Target, a DUF4279 domain-containing protein from Photobacterium leiognathi: METTYITVDLELHADQPFYTLLSFLNQKYQGTEIYPPDQYHSQWMANISFTDHSSANRCLKIHCKWLESMPEDVRKEWNNISHKVMNVGYNTSSTHQAFIEQIKPSVIKQLSNLALGFAFTLYPIELED

Starting minibinder: RDRRERRRRILRFLRRLNPNLDPEALAEILQAAVEAALRLLFGDDADDIDVDVPEITADGASEEEIVDQFLDILDLLREAARRRRR

Predicted complex (target, then binder):
């Protein structure tokens, strides 16, 4: 089994609900859920999985470009969210060759312009019965 | 198909944030997310909805079954939102 790209997740955590932003996101990403604060987490949370792309670089490029189009009222909510992270997920194995994925400089610039953090999550491969 | 993948994404997300999440806590989090979904889908009209929304229960249910309850409720709410024609 080789390391494989799963998806990019956009993670949003804020001290206030961000319904205007979520309405904008739901125009393109149907089924986006928001999670209110609870005893386990003190912030409002949303997670949007972008599952329609073959690589992290392509996925980030397309969705960052769309996010750059948010109108001013949406952008105000976006700017007030302190935790905005693109989290790239991979399935990995215990025995594999080196895995390489390149994130191009133009995509890195887009992430920075949107004040987006960048994270990786590596999941062990699970076999289901 | 889409249901199975949505379930996996939700569980991965919530477990990433809290690896020790038990079924009762999962149900509580998802029940709160249902209330937020009403606001998101219906806005000012959320109080006018004539839809009987089930409660999520952890009793005797696996994590997958709890998430399926949540997704069933979201499907109900989305269908109701489509019928009101925004």

The target's site is a β-sheet surface bearing acidic D9, E11 and E33 alongside Y35, M45 and Y123, bordered by loops and a helix. The binder's first helix lies across the sheet, its second reaches target Y19, P36 and Y40, and its third approaches target E33. Every structure and every effect on binding here is computed by a predictive model, not measured.

## Mutant 1

Binding after I10V, R39Y and R78M is predicted to be far weaker, with no reliable pose. In the parent sequence, binder I10 grazes target E33 and Y35, R39 rests on target Y19, and R78 forms a salt bridge with target E33. Methionine cannot preserve that bridge, but the three effects cannot be separated.

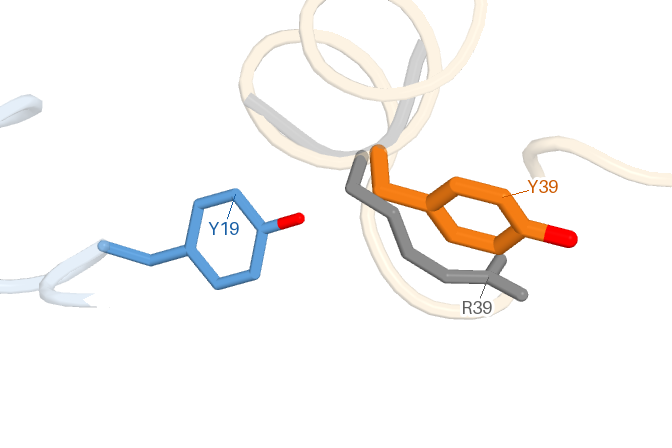
R39Y near target Y19, overlaid on the parent pose, with old side chains gray, new ones orange and target residues blue. Each close-up shows one of several predicted models, with close polar atoms joined by dashes; some don't hold up in repeat predictions, and the text doesn't count them.

## Mutant 2

With R8H, R12K and R16V, predicted binding weakens sharply and the pose becomes uncertain. Binder R8 originally pairs with target E128, and R12 lies against target Y123. Binder R16 bridges target D9 and E11 and hydrogen-bonds to N47 and Y123. Valine can do none of this, making it a plausible culprit.

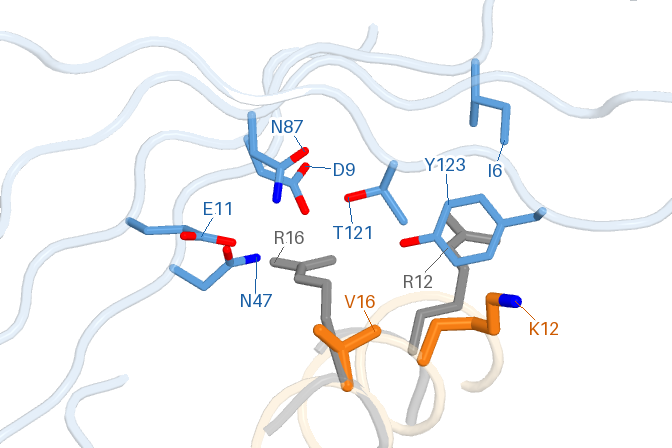
R16V and R12K overlaid on the parent pose near target D9, E11, N47 and Y123.

## Mutant 3

For F13A, F70M and L74F, the prediction is reduced binding. The ring of binder F13 covers target Y35, M45 and N47, whereas alanine makes no lasting contact. Binder positions 70 and 74 also loosen from target E33. Uncovering the largely nonpolar patch probably contributes.

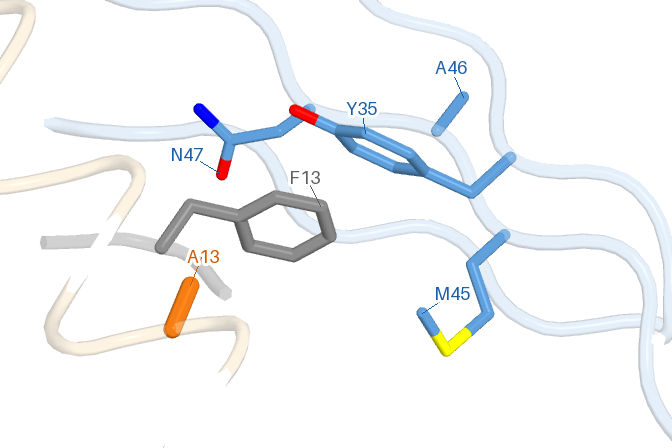
F13A with target Y35, M45 and N47.

## Mutant 4

Introduced into this binder, E28D, A33G and A37Q are a predicted improvement, and the mutant becomes the parent sequence. Binder D28 loses a faint contact with target Q39, G33 gives up alanine's packing on target Y35, and Q37 newly brushes target N26, T32 and I34. The pose shifts, bringing binder E5 to target I6 and N91, and binder R8 to target Y123. This repositioning may matter more than any one side chain.

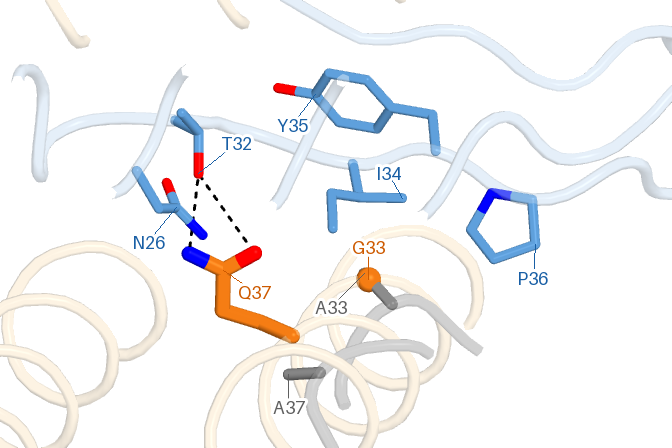
A33G and A37Q with target N26, T32, I34, Y35 and P36.

## Mutant 5

The R8K, R9F and A32P variant is a predicted weaker binder. Lysine at binder position 8 retains none of arginine's contacts with target N91, Y123, P124 and E126, despite sharing its charge. Binder F9 exchanges salt bridges to target D9 and E33 for packing on T7, S49 and T51, while P32 still meets target P36. The pose moves, and the lost polar contacts may explain the decline.

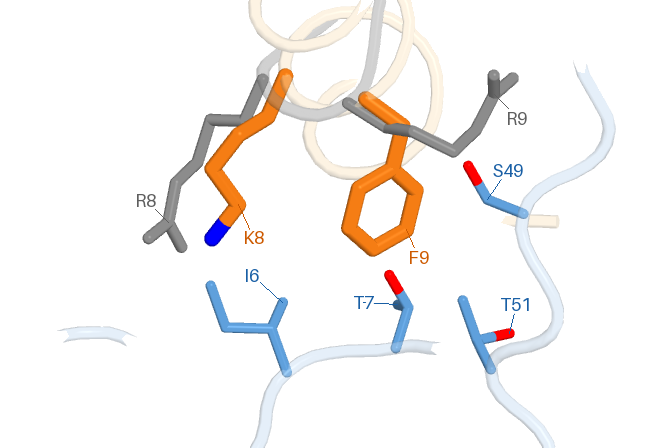
R9F and R8K near target I6, T7, S49 and T51, with the old binder overlaid on the new pose.

## Mutant 6

Binding after R6L, R9Y and Q37T is expected to be much weaker, and no dependable pose emerges. In the parent sequence, binder R6 and R9 both pair with target E33; R6 also bonds to the target G31 backbone, and R9 pairs with target D9. Removing two positive charges here seems costlier than altering binder Q37, whose contacts are faint.

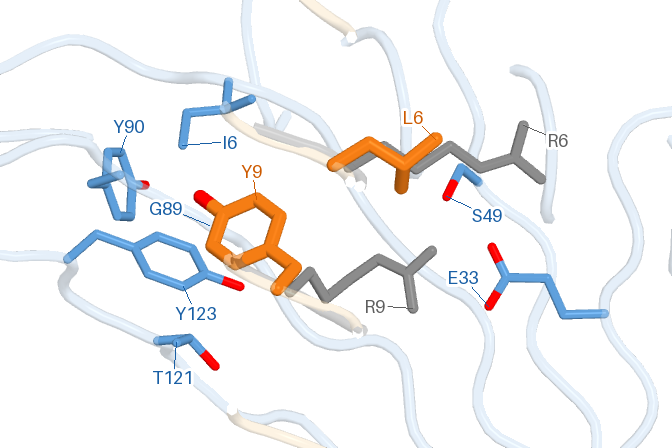
R9Y and R6L overlaid on the parent pose near target I6, E33, S49 and Y123.

## Mutant 7

With E5D, R12S and Q37S, predicted binding holds steady. Binder D5 stays on target I6 but loses the hydrogen bond to N91. Binder S12 only skims target T121 and Y123, and S37 skims target I34. Shorter side chains appear tolerable here, but the parent sequence stays.

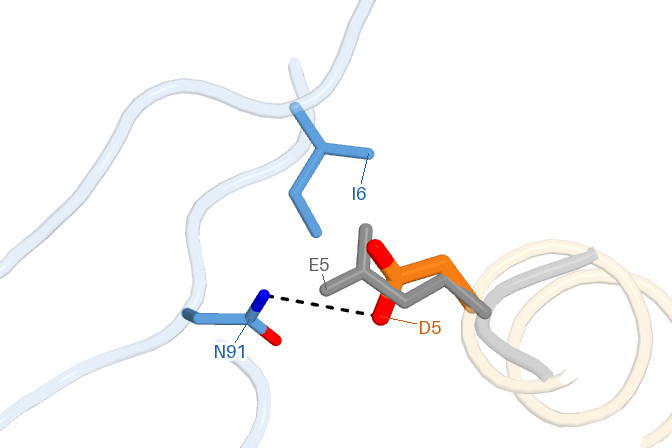
E5D with target I6 and N91.

## Mutant 8

For E5L, L17N and A32G, the model predicts enhanced binding, and all three are carried forward. Binder L5 gives up the bond to target N91 but offers target I6 a hydrophobic partner. Binder N17 remains against target M45, while G32 eases off target P36. Elsewhere, binder R12 gains a salt bridge to target E11, and D28 a hydrogen bond to target Y40. The credit cannot be divided.

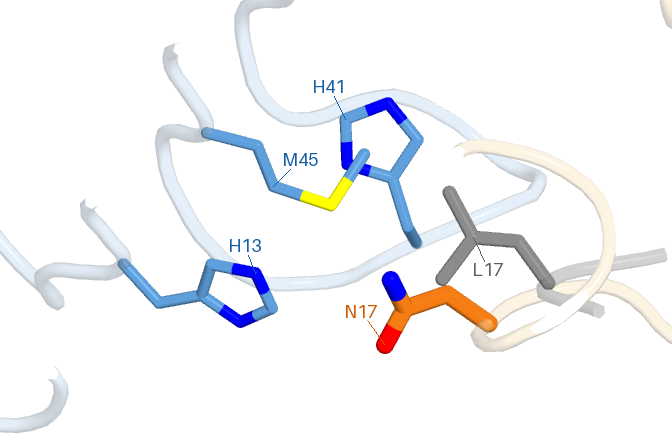
L17N with target H13, H41 and M45.

## Mutant 9

Introduced together, L30D, G32S and L74F are a large predicted setback, leaving no trustworthy pose. Binder L30 had packed against target Y35, while G32 only grazed target P36 and L74 grazed target T32 and E33. Aspartate puts a charge into a hydrophobic contact, a likely but unisolated cause.

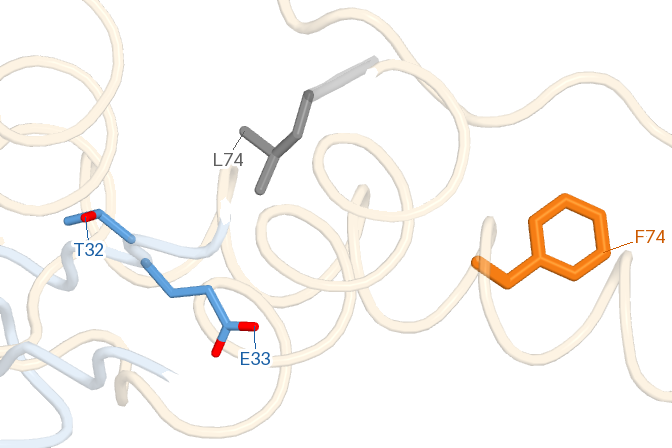
L74F overlaid on the parent pose near target T32 and E33.

## Mutant 10

The R1M, I10T and L38I variant is a roughly equivalent binder by prediction, and is not kept. Binder T10 replaces packing on target E33 with a hydrogen bond, apparently an even trade. Binder M1 brushes target I6, and position 38 stays clear of the target.

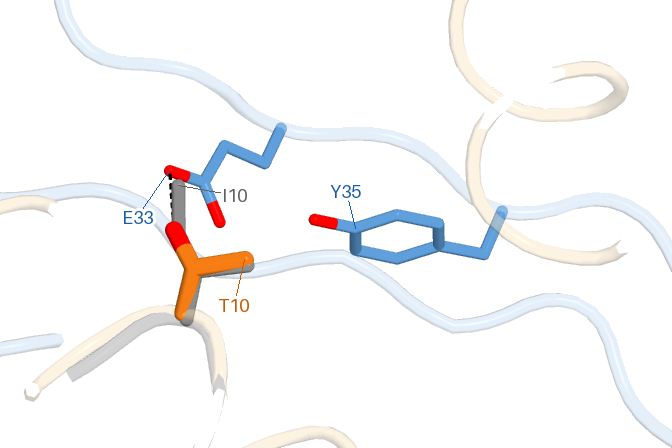
I10T with target E33 and Y35.

## Mutant 11

Binding after R12S, Q31R and R86Q is predicted to be about the same, so the parent sequence stands. Binder S12 keeps contact with target Y123 but loses the hydrogen bond to it, the packing on T121 and the salt bridge to E11. Binder positions 31 and 86 make no stable target contact. The contacts do not explain why these losses cost so little.

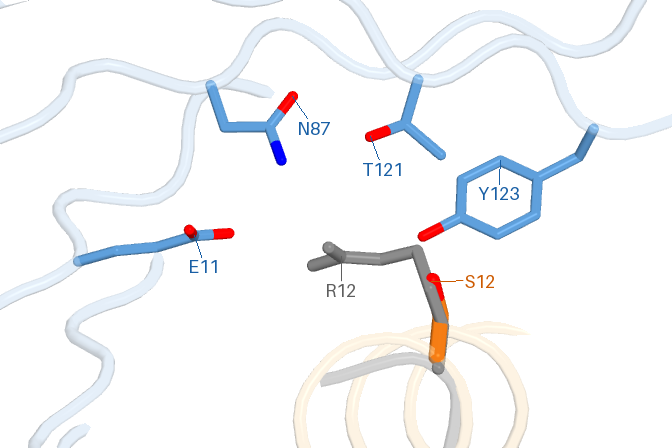
R12S with target E11, T121 and Y123.

## Mutant 12

With I10T, I29T and R39E, expected binding changes little, and none is retained. Binder T10 again bonds to target E33. Binder T29 leaves target Y40 and H41 but keeps Y35 and gains a hydrogen bond to D38. Binder E39 rests on target Y19 as arginine does, suggesting that this contact needs no positive charge.

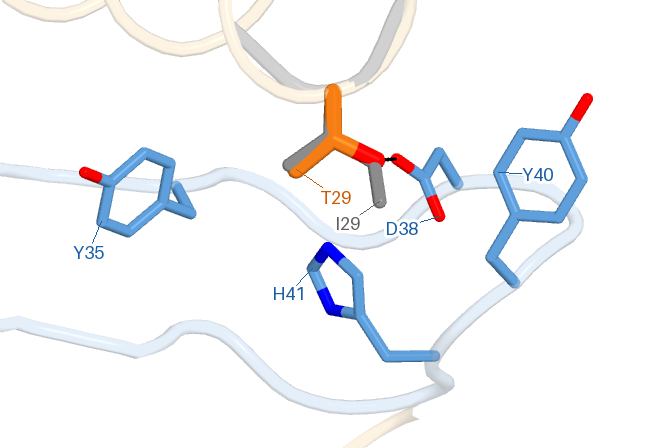
I29T with target Y35, D38, Y40 and H41.

## Mutant 13

For R4K, R9H and L74F, the prediction is essentially unchanged binding, and the parent sequence remains. Binder K4 loses the salt bridge to target E126, H9 trades bridges to target D9 and E33 for packing on S49, and F74 settles against target G31. Binder R16 now pairs with target D9, perhaps compensating. L74F is thus tolerated here, which points toward its companions in mutants 3 and 9.

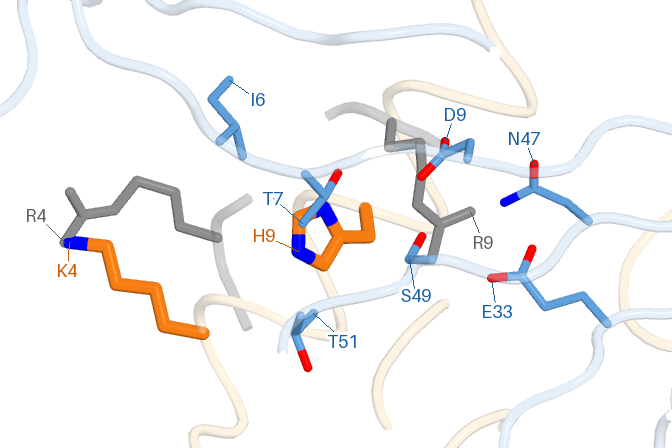
R9H and R4K with target D9, E33, N47 and S49.

## Mutant 14

Introduced into the parent sequence, R1M, N18I and R86Q improve predicted binding and are kept. Binder I18 extends asparagine's contact with target Y40 to H41, and neighbouring N17 gains a hydrogen bond to target H13. Binder M1 just reaches target T7, and Q86 has no steady partner. R1M and R86Q each appeared in neutral mutants, so isoleucine against the aromatic loop residues is the likeliest contributor.

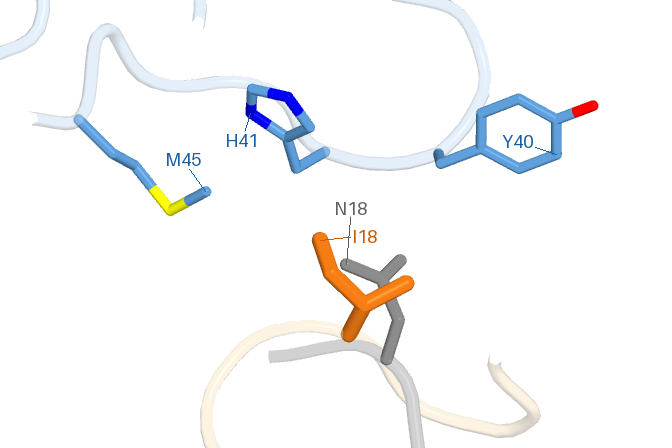
N18I with target Y40, H41 and M45.

## Mutant 15

The R4K, R9E and R12K variant is predicted to be an impaired binder. Binder K4 loses salt bridges to target E126 and D129, while K12 preserves the one to target E11. Binder E9 places a negative charge beside target D9, formerly arginine's partner. Since mutant 13 tolerates both R4K and histidine at position 9, repulsion is a reasonable explanation.

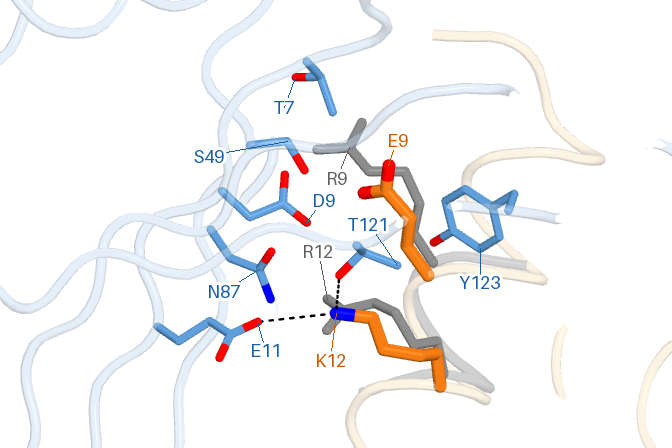
R12K and R9E with target D9, E11, S49, T121 and Y123.

## Mutant 16

Binding after D2T, R15Q and E35A is computed to be about the same, and they are not adopted. None of these binder positions touches the target steadily, before or after. Binder R12 loses its contacts with target E11 and T121, again without evident cost.

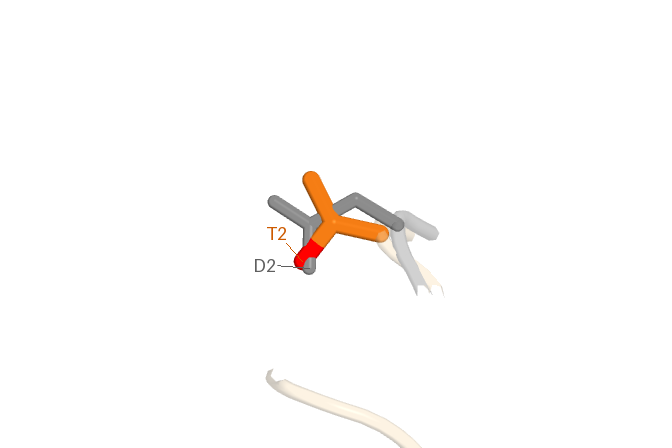
D2T, with no target residue close enough to draw.

## What the target favors

The best design is mutant 14, with a confidently modelled interface and far stronger predicted binding than the start: MDRRLRRRRILRFLRRNIPNLDPEALADILQGGVEAQLRLLFGDDADDIDVDVPEITADGASEEEIVDQFLDILDLLREAARRRRQ

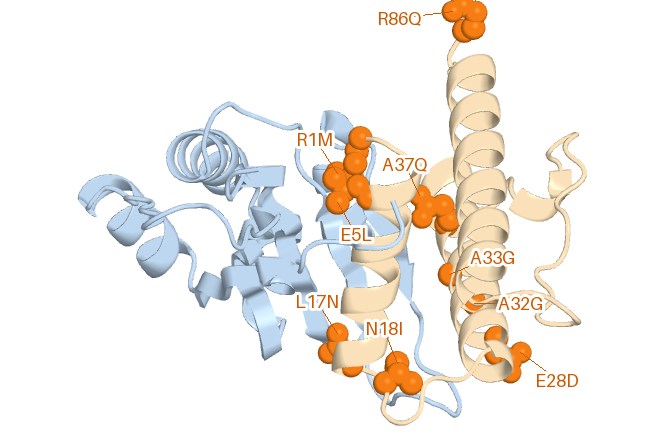
The final complex, with the target pale blue, the binder pale orange and side chains changed from the start as orange spheres.

The predictions favor a first helix that presents arginines to the target's acids: binder R9 to target D9, R16 to E11, and R4 and R8 to E126. Individual bridges can be spared, as binder R4 and R12 show, and histidine can serve at position 9.

They also favor hydrophobic cover: binder F13 on target Y35 and M45, L14 and L30 on Y35, I18 on Y40 and H41, L5 on I6, and L40 on Y19 and L22. The preferred pose has glycines at binder positions 32 and 33, near target P36, while positions 10 and 29 accept threonine.

The changes to avoid, all inferred from combined substitutions, are an acid at binder position 9 or 30, loss of the ring at 13, and removal of several arginine contacts at once.